# Shaping a minibinder against ribosomal protein uL1

A methionine sits in a proline-rich loop of the archaeal large ribosomal subunit protein uL1, the target of this helical, 91-residue minibinder. Every structure and outcome here is a model's prediction, untested by experiment.

Target sequence: MPVDKKELEPFIKEALTKAKKRNFLESVDLAINFKGLDMKKPENRIEADLTLPKQVRRSPKICVIATGDLAVTAKEAGVNLVLGKADLEKFGVNKKEARKVANENDFFIAQADLMPLVGKFLGPSIAPKGKMPKPGTGIVTPGVNINQIIEKLNKIVRINMKKDPIIHVKIGDRDMKEEDLAENAAAVINFVEGKLERGKQNIRSVFIKTTMGEPVKIDIGGSKK

Starting binder: HRRRERRYRILLKVLLESKEYILSLAKKFRKSSKGSSESKELAETLISLSRSFKDFVEYLIAQSDDKKENKKLRKDKKEVLEIRKEAIKRQ

A model of the two together, with the target as the first chain:
């Protein structure tokens, strides 16, 4: 049976209660450890973007790679960084700057005809982080409404399980309602469960915590129907 | 109508260019010394790019009823996923 948000709310409340007051708004994160998976098999690796039912972030740092009218529109929308063709080509000789851009931006939106250059010059820095622009959300053509794309990105999380059988996912921040955090957590757990051959039997443990808080183990019952 | 078709054709061109780049990286990966830092970086990049390619193909298949083009897209997807499988196995 799917995990219900009501089952998760007490654990989320505990995690928020255990968290010390900080000078910054802490994220709330979900960690899932797995068992019985051969990570050399491609089908056991999960690399996906998942749209959550509630907003996860408030002000994503977005880098837009564009020329012409789209570059102007992106600047008017107030994105974190706008890069053109010449900027991308400079990363060929300045890989440290490419890594800086990769670290300073959460999402990358690219004009379609610039994607080969993005792959070549930014790919080594952003692809391993799961930040390559994707069709439908990050690869765009002229005339796109950039503000609608930004709104979509507020609900998207990256789910990556690669060499190690573990997933770490942001599900929101500590100012969010516990029920909204629980709804997001349930969505992640149910999504991952549906991707795995044995479902819940492949899950070893689930933890929730704020950025610097103590983790709380979530009891989802590995044998539940 | 014409705007949607133009967009689809632009995205098909981007996909083709992405495949060519992935194939070139695969050649470099196969020539690299097993266990080297270069080989590990190439494998990680190939795994990530081939996943992006798969998602891109699936997106384009959903955008069109063109059975001939969709068959070609599925063939391209299969080819790139074999490269992904190779890169994962050698990690």
């Amino acid at each position: 049976m799917p995990v219900d948000k009501k089952e998760l709310e007490p654990f989320i409340k505990e995690a928020l209660t255990k968290a010390k007051k900080r000078n910054f708004l802490e994220s709330v994160d979900l960690a899932i450890n797995f068992k019985g998976l051969d990570m050399k098999k491609p089908e056991n690796r999960i690399e996906a973007d998942l749209t959550l039912p509630k907003q996860v972030r408030r002000s994503p740092k977005i880098c837009v790679i564009a020329t012409g009218d789209l570059a102007v529109t992106a600047k008017e929308a107030g994105v974190n960084l706008v890069l053109g063709k010449a900027d991308l080509e400079k990363f060929g000789v300045n890989k440290k700057e490419a890594r800086k851009v990769a670290n300073e931006n959460d999402f990358f939106i690219a004009q379609a005809d610039l994607m080969p250059l993005v792959g070549k010059f930014l790919g080594p820095s952003i692809a391993p982080k799961g930040k390559m622009p994707k069709p439908g959300t990050g690869i765009v053509t002229p005339g796109v409404n950039i503000n609608q794309i930004i709104e979509k990105l507020n609900k998207i999380v990256r789910i990556n399980m690669k060499k190690d059988p573990i997933i770490h996912v942001k599900i929101g921040d500590r100012d969010m309602k516990e029920e909204d955090l629980a709804e997001n957590a349930a969505a992640v757990i149910n999504f991952v469960e549906g991707k795995l051959e044995r479902g819940k039997q492949n899950i070893r443990s689930v933890f929730i915590k704020t950025t610097m808080g103590e983790p709380v183990k979530i009891d989802i019952g590995g044998s539940k129907k | 109508h014409r705007r949607r078709e133009r967009r689809y054709r632009i995205l098909l061109k981007v996909l083709l260019e992405s495949k060519e780049y992935i194939l070139s990286l695969a050649k470099k990966f196969r020539k690299s010394s097993k266990g080297s830092s270069e080989s590990k970086e190439l494998a990680e990049t190939l795994i990530s790019l081939s996943r992006s390619f798969k998602d891109f193909v699936e997106y384009l298949i959903a955008q069109s009823d063109d059975k001939k083009e969709n068959k070609k897209l599925r063939k391209d997807k299969k080819e790139v996923l074999e490269i992904r499988k190779e890169a994962i196995k050698r990690q």

Each mutant is made from the running best, initially the starting binder, and compared with it. Replacements are always in the binder.

## E17->D

E17 lies in helix 1 of a binder with no reliable placement on the target. Does E17->D improve complementarity at the interface?

Prediction: No, binding is essentially unchanged. Shortening the acidic side chain leaves the placement uncertain, and the starting binder remains the running best.

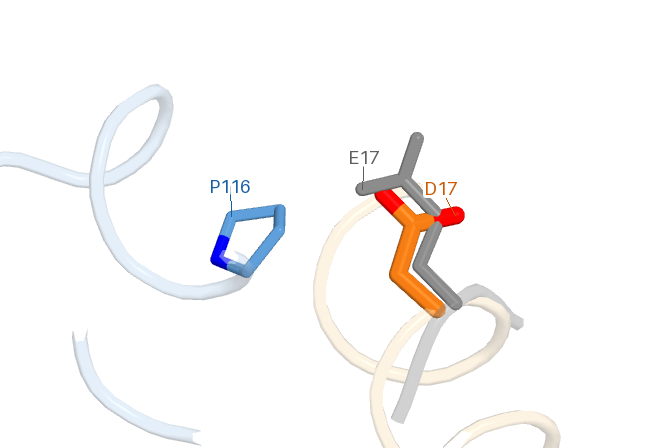
E17->D near target P116, with the old side chain gray, the new one orange and target residues blue. Dashes in these pictures mark polar contacts in a single prediction; a bond that most other predictions lack is treated as absent in the text.

## I88->L

I88, in helix 3, has no dependable contacts in the starting model. How does I88->L change affinity for the target?

Prediction: It probably lowers it, and the mutant is dropped. Neither version docks convincingly, so contacts cannot explain the loss.

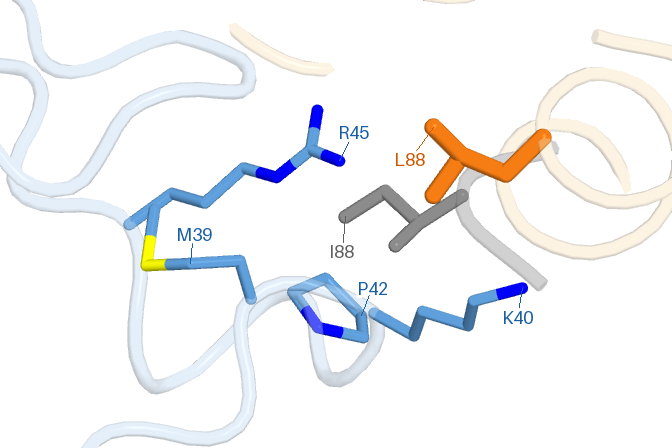
I88->L beside target M39, K40, P42 and R45.

## R7->K and E17->G

Neither helix 1 residue has an established partner. Explain whether this mutant gains or loses affinity compared with the running best.

Prediction: It gains affinity and becomes the running best. The binder now settles into a defined position, though neither K7 nor G17 touches the target consistently. Removing bulk or charge may ease docking, but the replacements cannot be judged separately.

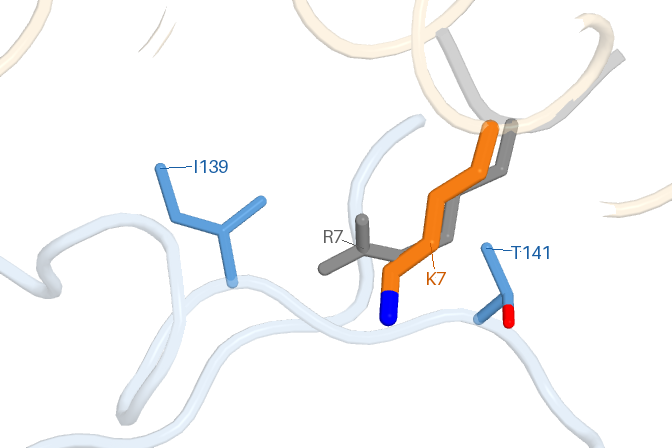
R7->K near target I139 and T141.

## S48->V

S48, in helix 2, rests against target A127 and hydrogen-bonds to its backbone. Does S48->V improve the fit?

Prediction: No, binding worsens greatly, and the mutant is discarded. The binder loses its defined position. Valine lacks the hydroxyl, and its branched side chain may crowd the target's backbone.

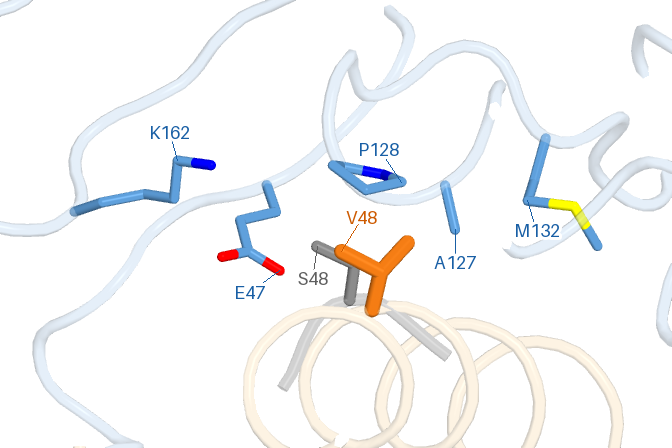
S48->V among target E47, A127, P128, M132 and K162.

## I88->Y

Binder I88 now lies against target K40, P42 and R45. How does I88->Y change affinity?

Prediction: It probably lowers it, so I88 stays. Docking becomes uncertain again. Since leucine also fares worse, this patch may suit isoleucine's compact, branched shape.

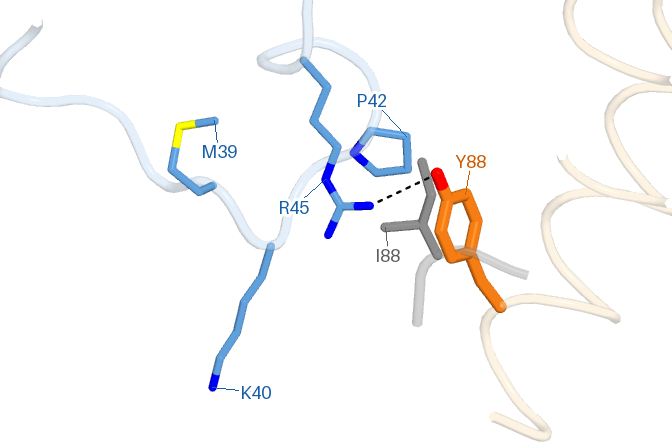
I88->Y beside target M39, K40, P42 and R45.

## D76->Y and Q91->E

D76, in helix 3, has no lasting target contact. The terminal Q91 hydrogen-bonds to target R45 and, through its backbone, to K40, while leaning on K163. Does this mutant gain or lose affinity?

Prediction: It gains affinity and becomes the running best. E91 keeps the K40 bond and forms salt bridges with R45 and K163, while binder I10 picks up target T141. Charge pairing is a plausible cause, although Y76, without a steady contact, could contribute indirectly.

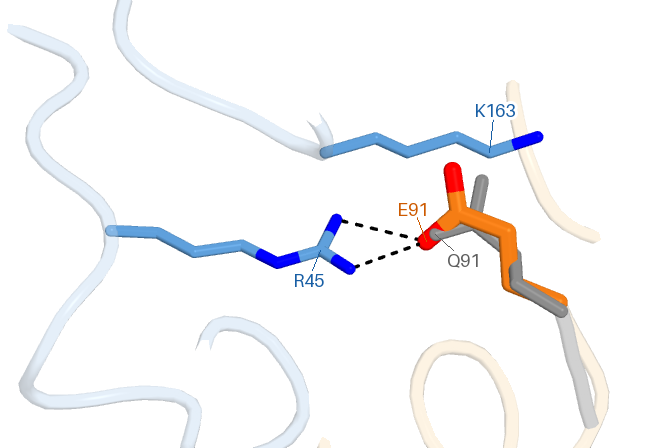
Q91->E with target R45 and K163.

## S52->N

S52, in helix 2, does not reliably reach the target. Does S52->N improve complementarity?

Prediction: Yes, binding improves, and N52 is carried forward. The longer side chain brushes target M132 and K134, perhaps helping by bringing an amide within reach of that loop.

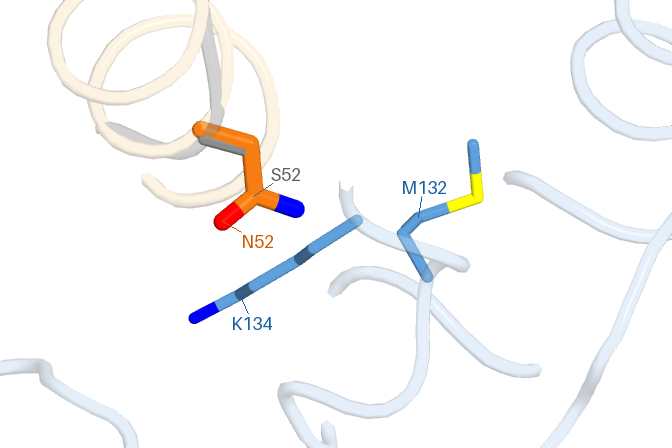
S52->N near target M132 and K134.

## I47->P and R51->L

In helix 2, binder I47 grazes target R45 and E47, and binder R51 rests on that same glutamate. How do these replacements change affinity?

Prediction: They probably raise it, and both are kept. P47 has no persistent contact, L51 still covers target E47, and binder S48 gains a hydrogen bond to it. Proline usually strains a helix, so a local adjustment may be involved, but neither replacement is isolated.

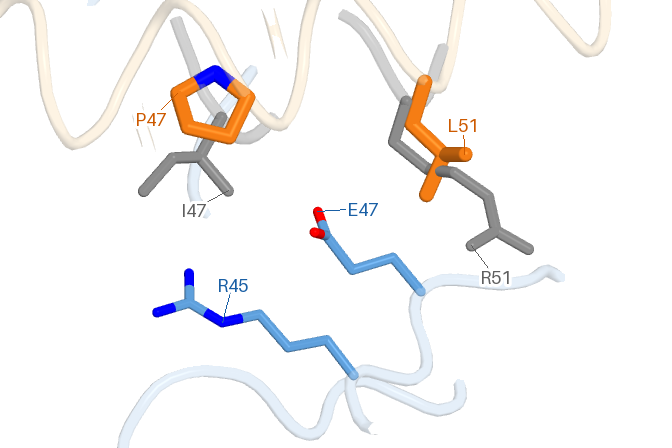
I47->P and R51->L beside target R45 and E47.

## L51->M and F56->Y

In helix 2, L51 contacts target E47, and F56 lies against target P135 and I139. Explain whether this mutant gains or loses affinity.

Prediction: It loses affinity and is set aside. Both positions keep their partners, while binder N52 gains hydrogen bonds to the backbone of target M132 and P133, and binder D55 pairs with target K134. These contacts do not explain the loss; a hydroxyl on a nonpolar patch or methionine's flexibility might.

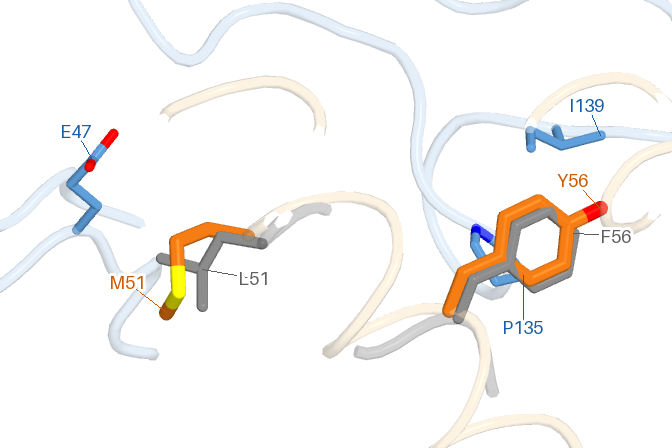
L51->M and F56->Y with target E47, P135 and I139.

## I10->Y and T45->M

I10, in helix 1, sits on target T141 and P142. T45, in helix 2, skims target G123, P124, A127 and P128. Do these replacements improve the fit?

Prediction: No, binding worsens, and neither is kept. Y10 contacts target A112 and T141 and hydrogen-bonds to the D113 backbone, while M45 rests on P124. Binder L11 loses target I139, suggesting that added bulk displaces helix 1.

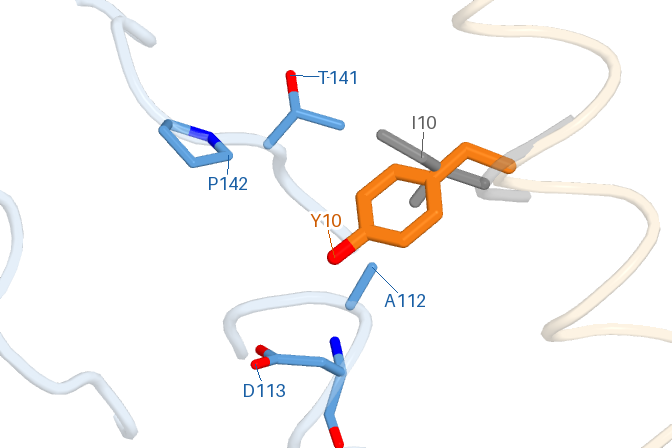
I10->Y among target A112, D113, T141 and P142.

## K7->E and N52->S

Binder K7 lightly touches target T141, and N52 grazes target M132, P133 and K134. How does this pair change affinity?

Prediction: It probably leaves it about the same, so the running best stands. E7 settles against T141, while S52 only brushes M132. Either E7 offsets the loss of asparagine, or asparagine's earlier advantage depends on its surroundings.

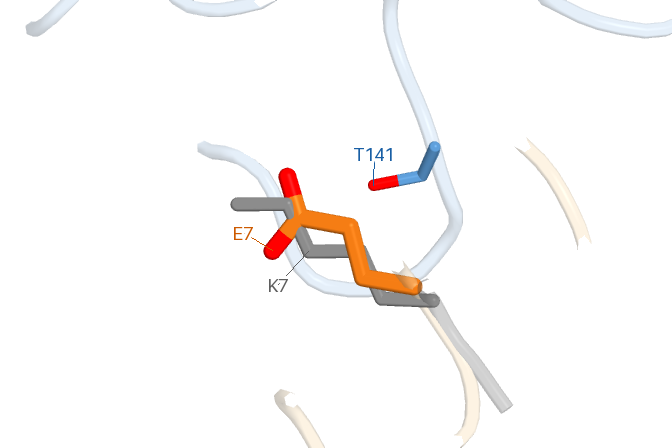
K7->E beside target T141.

## S48->G

Binder S48 now hydrogen-bonds to target E47 and K162 as well as the backbone of A127, against which it sits. Does this mutant gain or lose affinity?

Prediction: Neither; affinity is roughly conserved, and S48 stays. G48 just reaches A127. Binder N52 gains hydrogen bonds to the backbone of target M132 and P133, while binder Y21 loses its bond to target G119 and I88 leaves target K40. Glycine's tolerance suggests that valine's problem is bulk more than a missing hydroxyl.

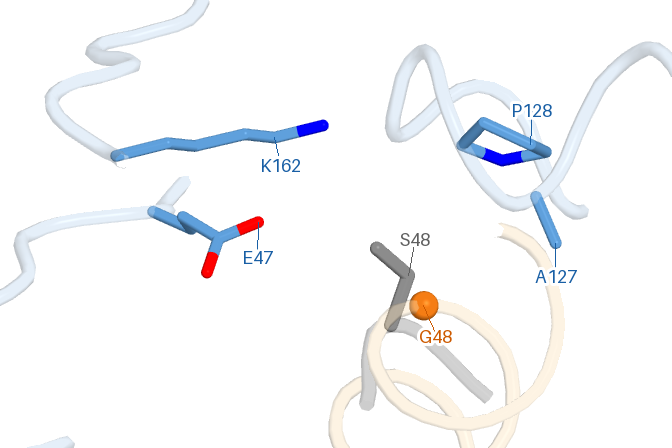
S48->G among target E47, A127, P128 and K162.

## E44->R and F56->W

In helix 2, E44 lies on target P128 and forms a salt bridge with K163, while F56 covers target P135 and I139. Do these replacements improve complementarity?

Prediction: No, binding worsens sharply, and both are dropped. R44 keeps P128 but loses the bridge, placing like charges close together. W56 adds contact with target K134 and a hydrogen bond to the P133 backbone, but binder I10, V14 and Y21 all lose contacts. Repulsion, a ring that pushes helix 1 away, or both could be responsible.

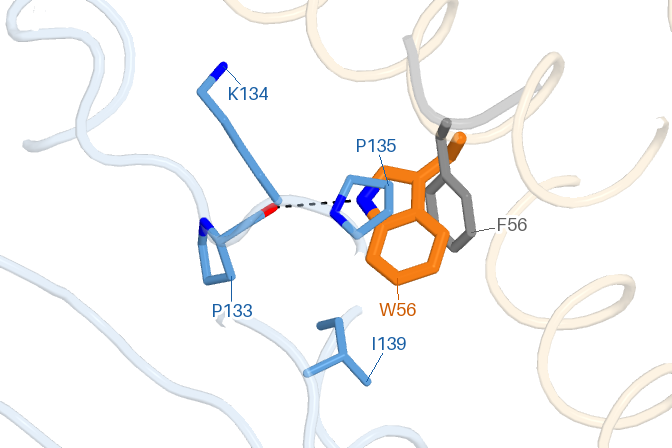
F56->W with target P133, K134, P135 and I139.

## K7->A and E41->F

Binder K7 grazes target T141, and E41, in helix 2, rests on target P124. How do these replacements change affinity?

Prediction: They probably lower it, leaving the running best in place. A7 sits against T141, F41 keeps P124, and binder D55 gains a salt bridge with target K134. The contacts offer no clear reason for the decline.

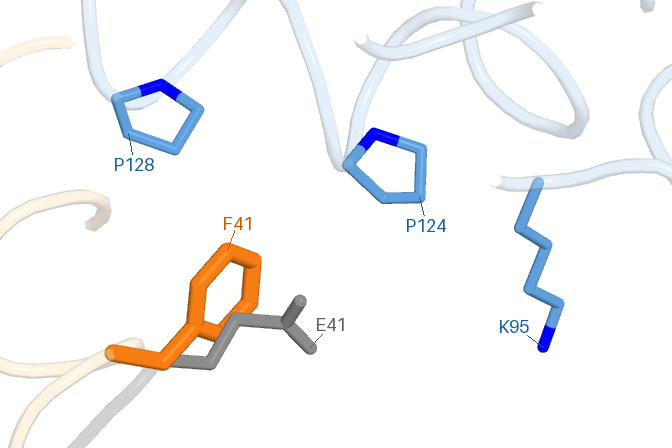
E41->F near target K95, P124 and P128.

## V14->G and K89->L

V14, in helix 1, presses against target A112 and M115, while K89, in helix 3, has no regular partner. Explain whether this mutant gains or loses affinity.

Prediction: It gains affinity and becomes the running best. G14 skims target A112, D113 and P116, and L89 brushes K40. Binder I10 gains target D113, and N52 nestles against M132 and hydrogen-bonds to the P133 backbone, though binder L11, Y21 and F56 each give up a contact. Removing valine may let the helices reseat, but L89 could also matter.

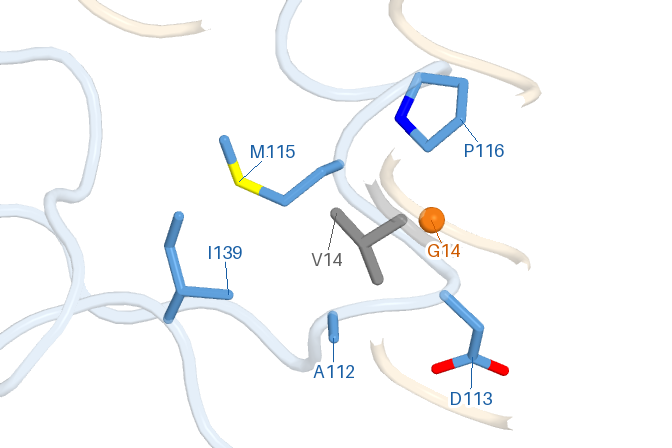
V14->G among target A112, D113, M115, P116 and I139.

## S39->Q and S48->G

In helix 2, S39 makes no sustained contact, while S48 hydrogen-bonds to target E47, K162 and the A127 backbone. Do these replacements improve the fit?

Prediction: No, binding is about the same, and neither is adopted. Q39 finds no stable partner, and G48 only grazes A127. Binder T45 and Y59 gain contacts while I10, E44 and F56 lose some, so the shifts may balance out.

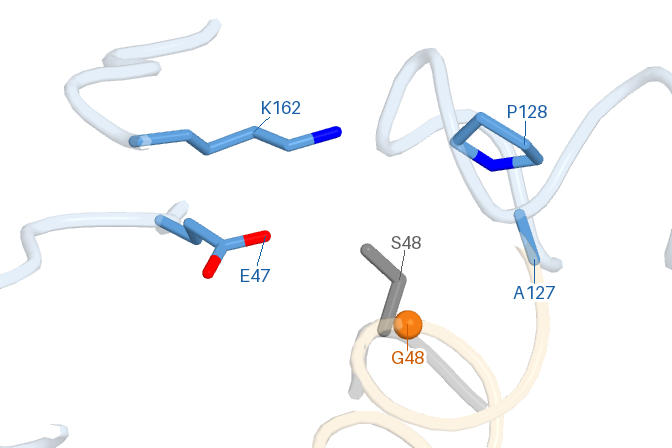
S48->G with target E47, A127, P128 and K162.

## What uL1 wants from a binder

The best design overall carries R7->K, V14->G, E17->G, I47->P, R51->L, S52->N, D76->Y, K89->L and Q91->E. It is predicted to bind far better than the starting binder, with a confidently modelled interface.

Final binder: HRRRERKYRILLKGLLGSKEYILSLAKKFRKSSKGSSESKELAETLPSLSLNFKDFVEYLIAQSDDKKENKKLRKYKKEVLEIRKEAILRE

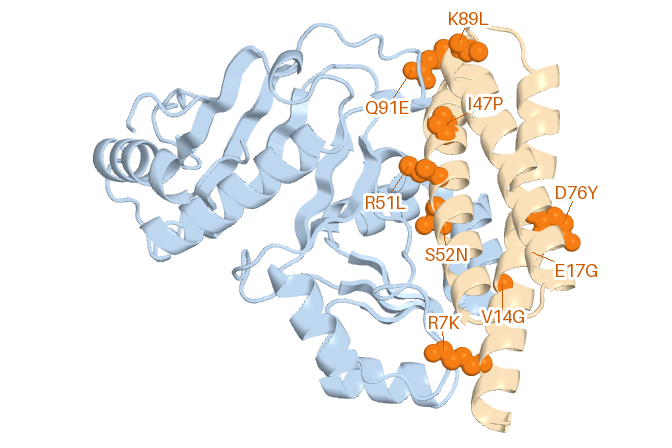
The final complex, with the target pale blue, the binder pale orange and side chains that differ from the start as orange spheres.

Along helix 2, the predictions favor a small residue, serine or glycine, at position 48 against target A127, and tentatively asparagine at 52 beside target M132 and P133. Nonpolar packing surrounds them in the best model: binder L49 meets target A127 and M132, L51 meets E47, F56 meets M115 and I139, and Y59 meets P135. On helix 1, binder I10 and L11 cover target T141, and Y21 lies on G119 and K120.

The predictions also favor isoleucine at 88 against target K40, P42 and R45, and complementary charges nearby: binder E44 by target K163, and binder E91 by target R45. Binder R84 pairs with target E47 but is never varied.

They argue against valine at 48 and leucine or tyrosine at 88. Larger rings at 10, 41 or 56 and a positive charge at 44 also look unfavorable, although each appears only alongside another replacement. Extra contacts alone do not ensure better predicted binding.